# Side-chain replacements in a minibinder for tick POC1B

The target is POC1 centriolar protein homolog B from hard ticks (Ixodidae), possibly just one domain of it. The site comprises an exposed strand edge, neighbouring hydrophobic side chains and surrounding loops.

Target sequence: MLWHLKEEKRALKLEGHKDSVFGVRFAPSGQCLASASRDMTVRFWITNTKYECKVLKAHTAAVRSLDFSPDGQSLATASDDKTVKVWSVQRQRVVCSLAEHANWVRSVRFSADGRLLATCGDDKTLRLWDASSKMCLHCFSDLGG

Starting 66-residue binder: GERYKPIIYLFLIPDKKGNIGYAALVPNYPLDKPDKEPPLDIEFSPQIPKKYRKKYAKEILEWFRQ

Computed backbone of the complex, before any changes:
């Protein structure tokens, strides 16, 4: 164990968000960490440098969840503004906004092959989207049935 | 109560070859369950082999709770 756990262990503090951080994800390369916050932003942190971050004013309400596509080229974000947004990581620009949920979107995940996006919200639905066409393929309501 | 400053804790984890993996600790406090100890989310970078992640998570949580 090289991080000296029996001695005083040092953690680097990534500061900048103005409110609670609800989730973090590493890019598939391991070179970048993205974070989602109640402050309505996503931050990108470069893990192998000065830990300089770039701020994305992603949503108009809390960002609850985020996930990288398996190829690292896209980021999906889910928010209390009832939308899911898909971003180009390189361009740091929104590619698509998915607005079919009727309440807060709590979770977003890419499938392992990157072809599907799954979203879950406080409207008690789970939605599956085609990641390339951005079309909702299925909506599962009242997840108890 | 005191103000909570949102902080992500980043841990550098060298492997035996000197390559650096990472772990991120995010304090997650569910606001609707004030009497329950909140879970602390730990995310590992892809460089961290899955077989070590449970051990590292335990060590990180012990560090945070001191």

All structures and binding effects here are computed, not measured. Each step alters the parent sequence, meaning the best binder so far.

## Step 1: p.Pro14Lys

Pro14, in the binder's first strand, grazes target Leu2. The replacement leaves predicted binding about the same and is not kept. Lysine supplies the backbone NH that proline lacks and pairs with target His4, but contacts fade elsewhere.

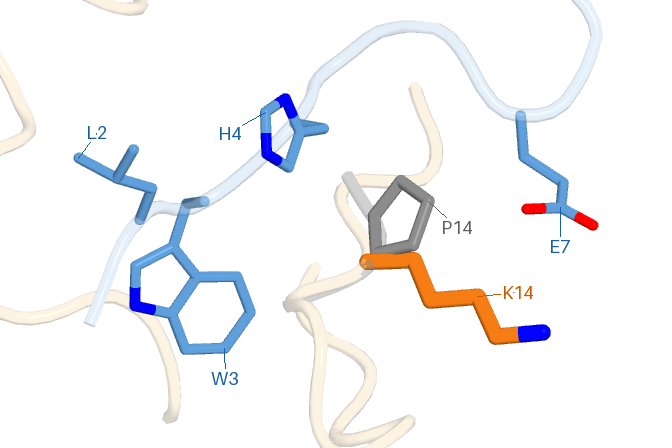
p.Pro14Lys near target Trp3 and His4, with the old side chain gray, the new one orange and target residues blue. Here and below, any dashes link polar atoms that lie close in one sampled model; some don't hold up in repeat predictions, and the text doesn't count them.

## Step 2: p.Leu10Arg, p.Ala23Gln, p.Glu59Trp

Binder Leu10 pairs with target Leu12 and packs against Leu12, Leu14 and Phe26. Second-strand Ala23 brushes target Phe26, and helical Glu59 meets target Met1 and Trp3. This variant is predicted to bind worse. Arg10 keeps the pairing but exchanges Phe26 for target Thr47, Gln23 reaches Phe26, and Trp59 finds no steady partner. A charge among hydrophobic groups may be costly, though no replacement is isolated.

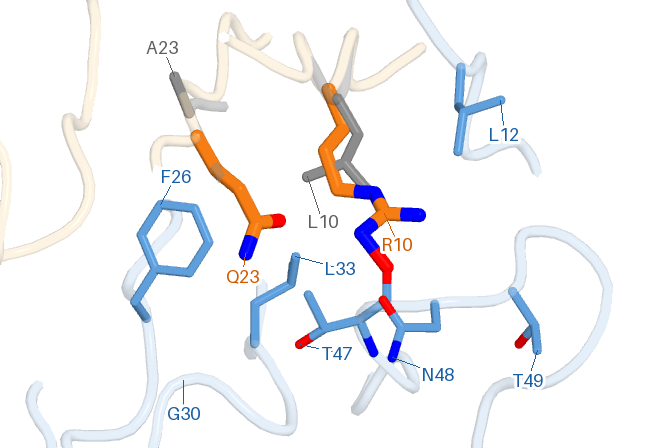
p.Leu10Arg and p.Ala23Gln near target Leu12, Phe26 and Thr47.

## Step 3: p.Phe11Leu, p.Ala23Pro, p.Pro46Asp

Binder Phe11 rests on target Ala11, Ala23 skims target Phe26, and loop residue Pro46 covers target Pro28 and Gly30. The combination is expected to hurt greatly. No reliable bound arrangement emerges; proline disrupting the second strand is one possible cause.

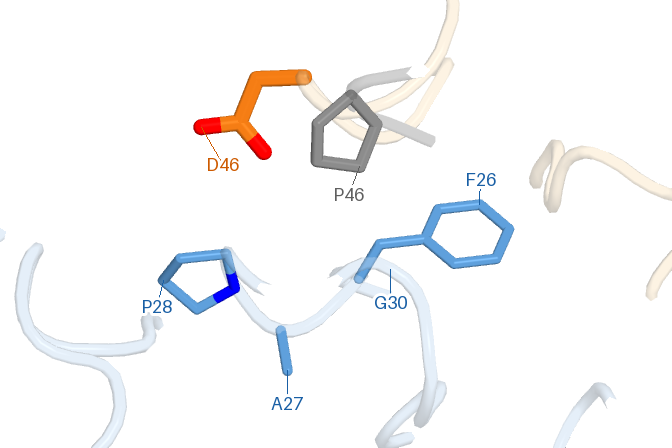
p.Pro46Asp near target Pro28 and Gly30, with the variant overlaid on the parent's pose.

## Step 4: p.Leu12Phe

Binder Leu12 lies against the target's own Leu12. Predicted binding hardly changes, so the parent sequence stays. Phenylalanine touches the same residue, suggesting that the extra bulk adds little.

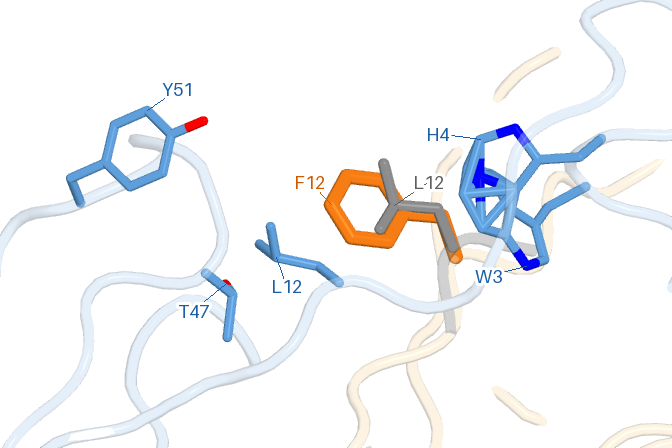
p.Leu12Phe near target Leu12 and Tyr51.

## Step 5: p.Glu59Asp

The binder's helix meets target Met1 and Trp3 through Glu59. Shortening it is expected neither to help nor to hurt, and the replacement is dropped. Asp59 touches target Leu5 instead, so the original contacts seem dispensable.

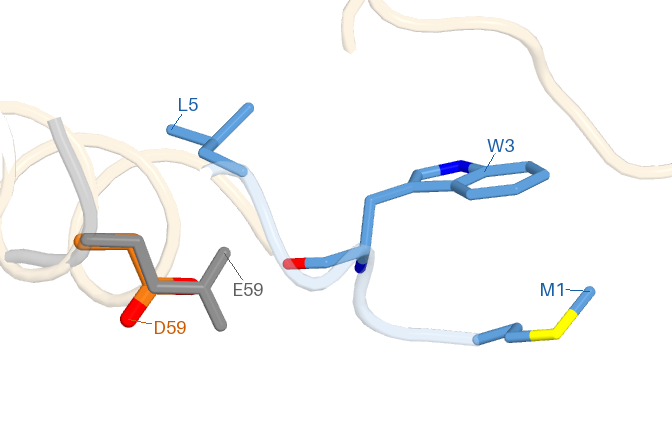
p.Glu59Asp near target Met1, Trp3 and Leu5.

## Step 6: p.Lys5Tyr, p.Asp41Phe

Binder Lys5 forms a salt bridge with target Glu15, while third-strand Asp41 has no stable partner. The pair is predicted to bind better and becomes the parent sequence. Tyr5 makes no steady contact in this model, but Phe41 settles against target Phe22 and Gly23. Covering that nonpolar surface plausibly outweighs the lost bridge, although neither replacement is tried alone.

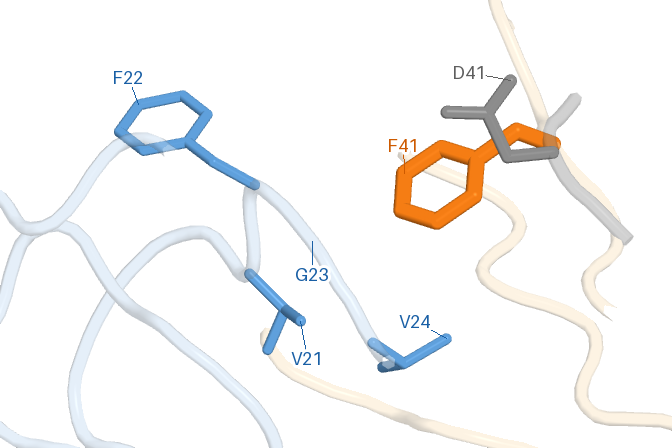
p.Asp41Phe near target Phe22 and Gly23.

## Step 7: p.Pro14Lys, p.Phe41Glu, p.Ile48Val

Binder Pro14 now touches target His4, Phe41 covers target Phe22 and Gly23, and loop residue Ile48 has no steady contact. Together the replacements are expected to hurt. Lys14 pairs with His4 but approaches the like charge of target Lys6, Glu41 scarcely reaches Phe22, and Val48 stays unengaged. Losing the aromatic packing is a likely contributor.

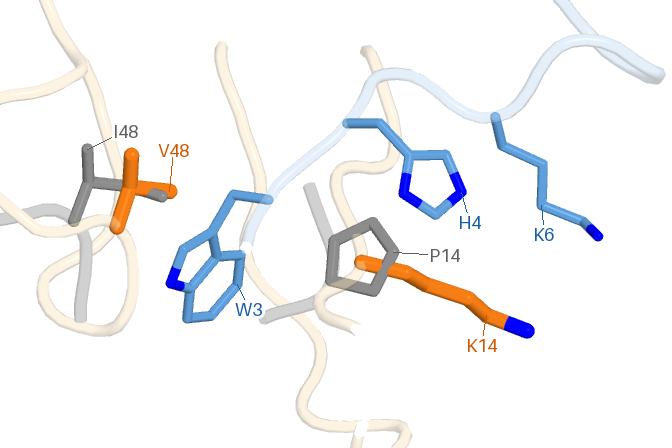
p.Pro14Lys and p.Ile48Val with target Trp3, His4 and Lys6.

## Step 8: p.Tyr22Ser, p.Val26Met, p.Pro46Met

In the binder's second strand, Tyr22 contacts target Phe26 and Thr47, and Val26 contacts target Val21 and Val24. Binder Pro46 sits on target Pro28. Predicted binding is far worse. The binder shifts: Ser22 loses Thr47, Met26 retains both valines, and Met46 only grazes Phe26. Removing one large side chain while enlarging others may upset the fit.

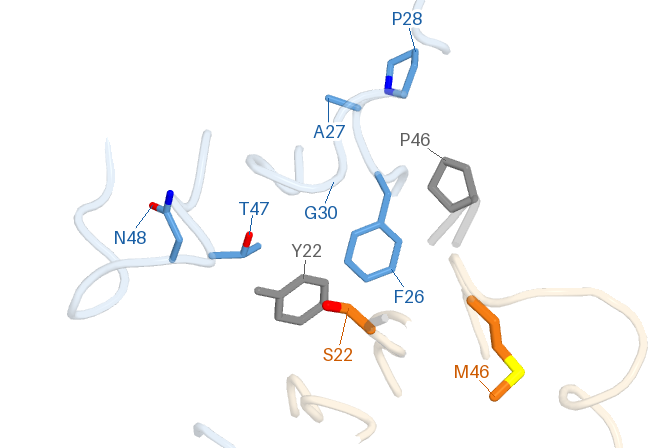
p.Tyr22Ser and p.Pro46Met near target Phe26, Pro28 and Thr47.

## Step 9: p.Ser45Tyr

Ser45, in a binder loop, nestles against target Phe26. This single replacement is expected to hurt badly. Tyr45 hydrogen-bonds to the target backbone from Pro28 to Gly30, yet binder Pro46 and Gln47 lose their hold on that loop. The ring probably displaces its neighbours, so added contacts need not mean a better fit.

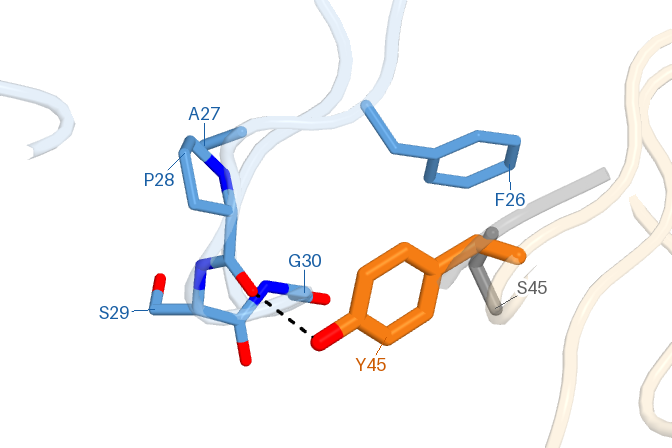
p.Ser45Tyr near target Phe26, Pro28, Ser29 and Gly30.

## Step 10: p.Pro46Lys

Binder Pro46 leans on target Pro28. With lysine here, the design is predicted to bind better and becomes the parent sequence. Lys46 barely reaches Pro28, while binder Tyr4 gains a backbone hydrogen bond to target Asp19 and binder Tyr22 meets target Gly30. The loop may settle differently, but lysine's own contacts do not explain the gain.

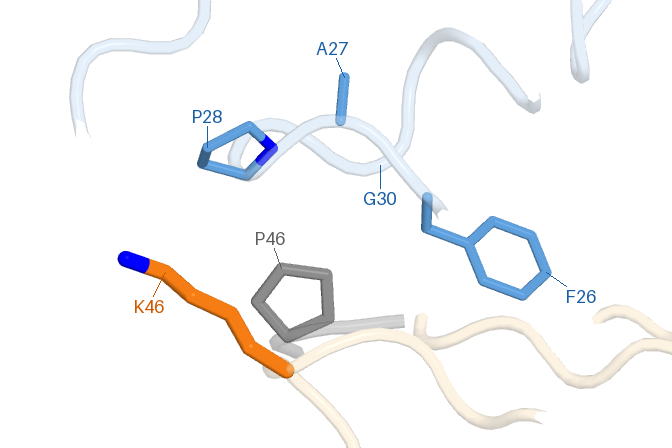
p.Pro46Lys near target Pro28 and Gly30.

## Step 11: p.Leu31Ile, p.Pro39Ile

Neither of these binder loop residues steadily touches the target. Replacing both is expected to hurt. Ile31 reaches target Arg38 and Ile39 stays free, while the Tyr4 bond to target Asp19 disappears. An indirect effect on loop shape is possible.

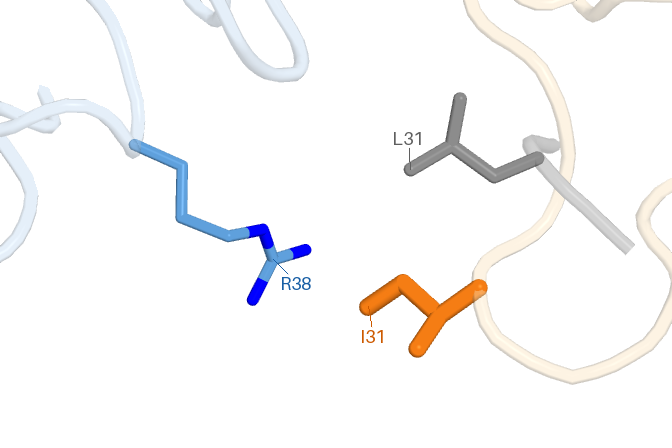
p.Leu31Ile near target Arg38, with the old binder overlaid on the new pose.

## Step 12: p.Tyr5His, p.Glu43Asp

Binder Tyr5 now hydrogen-bonds to target Glu15. Third-strand Glu43 lies along target Val24, Arg25 and Phe26, forming a salt bridge with Arg25. The variant is predicted to bind much worse. His5 loses Glu15, and Asp43 holds only Phe26. Aspartate seems too short for the bridge, though either replacement could contribute.

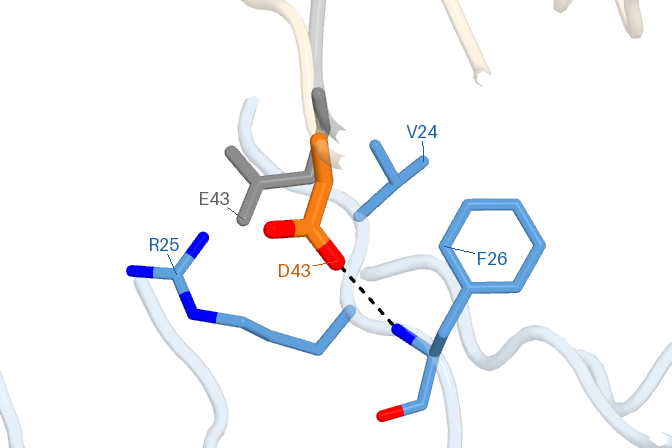
p.Glu43Asp near target Val24, Arg25 and Phe26.

## Step 13: p.Ala24Thr, p.Asn28Glu

On the binder's second strand, Ala24 faces target Phe26, while Asn28 touches target Ser20 and hydrogen-bonds to the backbone of Val21. A large loss in binding is predicted. Thr24 adds contact with target Val24, but Glu28 only skims Val21. Glutamate lacks asparagine's hydrogen-bond donor, and threonine may crowd a snug spot.

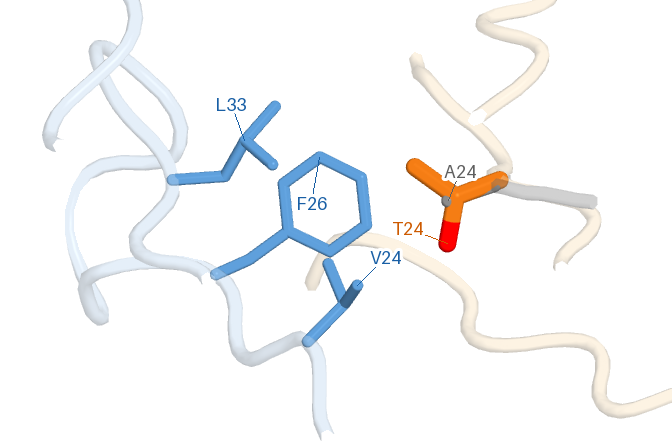
p.Ala24Thr near target Val24, Phe26 and Leu33.

## Step 14: p.Ile7Tyr, p.Tyr56Phe, p.Ile60Leu

Binder Ile7 packs against target Lys13; in the helix, Tyr56 grazes target Leu5 and Ile60 rests on it. These replacements are expected to hurt. Tyr7 extends to target Glu15, while the helix contacts change little. The Tyr4 bond to target Asp19 is lost, but the cause remains unclear.

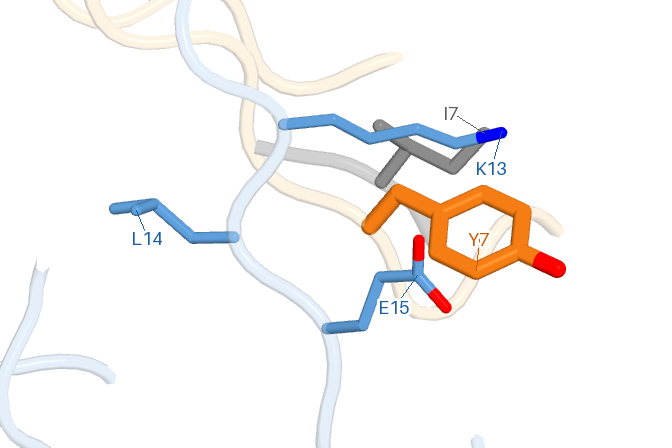
p.Ile7Tyr near target Lys13 and Glu15.

## Step 15: p.Tyr9Val, p.Pro14Ser, p.Glu59Phe

Binder Tyr9 spans target Ala11 and Lys13, Pro14 brushes target His4, and Glu59 brushes target Leu2 and Leu5. The resulting design is predicted to bind worse. Phe59 meets target Trp3 and Leu5, but Val9 and Ser14 make only faint contacts. Reduced cover over the target strand may be responsible.

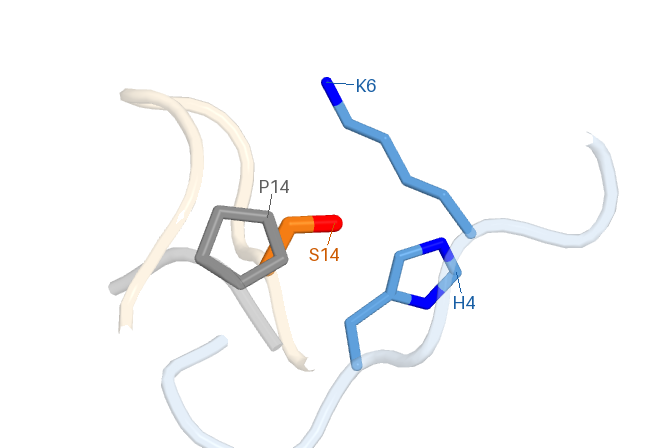
p.Pro14Ser near target His4 and Lys6.

## Step 16: p.Pro14Lys, p.Pro27Val, p.Leu31Ile

Binder Pro14 lightly touches target His4; second-strand Pro27 and loop residue Leu31 lack steady contacts. This combination is expected to help and is kept. Lys14 pairs with the His4 backbone, and binder Ile13 and Tyr56 engage target Trp3, while Val27 and Ile31 stay unengaged. Removing the prolines may regularize the strands. Since p.Pro14Lys alone made no difference on an earlier parent, the credit cannot be assigned.

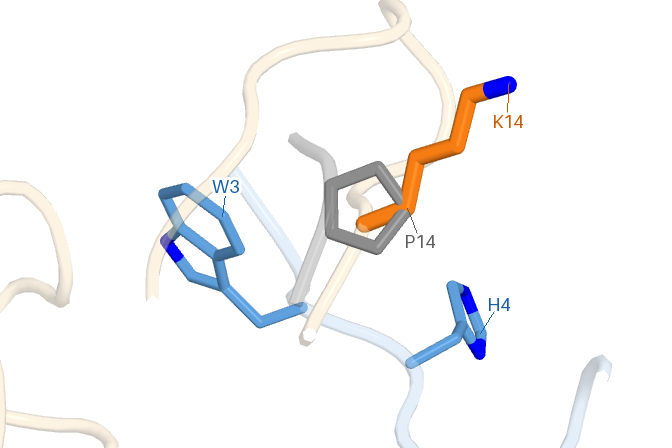
p.Pro14Lys near target Trp3 and His4.

## The resulting design

The best design carries p.Lys5Tyr, p.Pro14Lys, p.Pro27Val, p.Leu31Ile, p.Asp41Phe and p.Pro46Lys. It is predicted to bind far better than the starting binder, with a confidently modelled interface.

Final sequence: GERYYPIIYLFLIKDKKGNIGYAALVVNYPIDKPDKEPPLFIEFSKQIPKKYRKKYAKEILEWFRQ

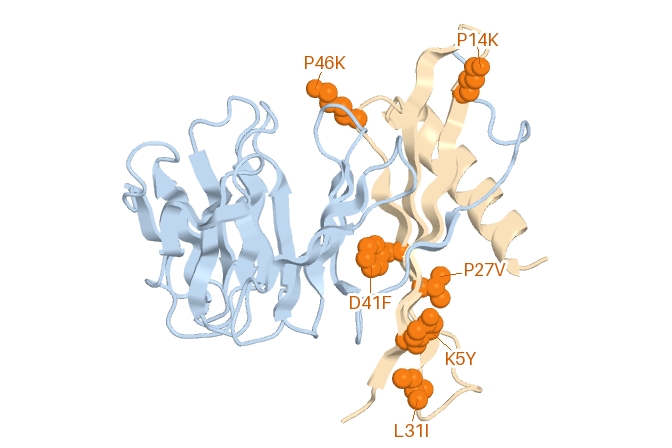
The final complex, with the target pale blue, the binder pale orange and side chains that differ from the start as orange spheres.

## What this target wants

The predictions favor a binder strand that pairs through Ile8 and Leu10 with target Leu14 and Leu12, laying hydrophobic side chains against those residues, Phe26 and Trp45. Binder Tyr22, a small Ala24 and Val26 extend this cover over target Phe26, Val21 and Val24.

Around that core, the models favor an aromatic at binder position 41 against target Phe22, a glutamate at 43 long enough to reach target Arg25, and an asparagine at 28 bonding to the target's Val21 backbone. Much of this evidence comes from combined replacements. Lysine at binder position 46 is favored over proline on its own.

The clearest thing to avoid is a bulky ring at binder position 45. More tentatively, the predictions disfavor charge at 10 or 41, proline at 23, and smaller side chains at 9, 22 or 43.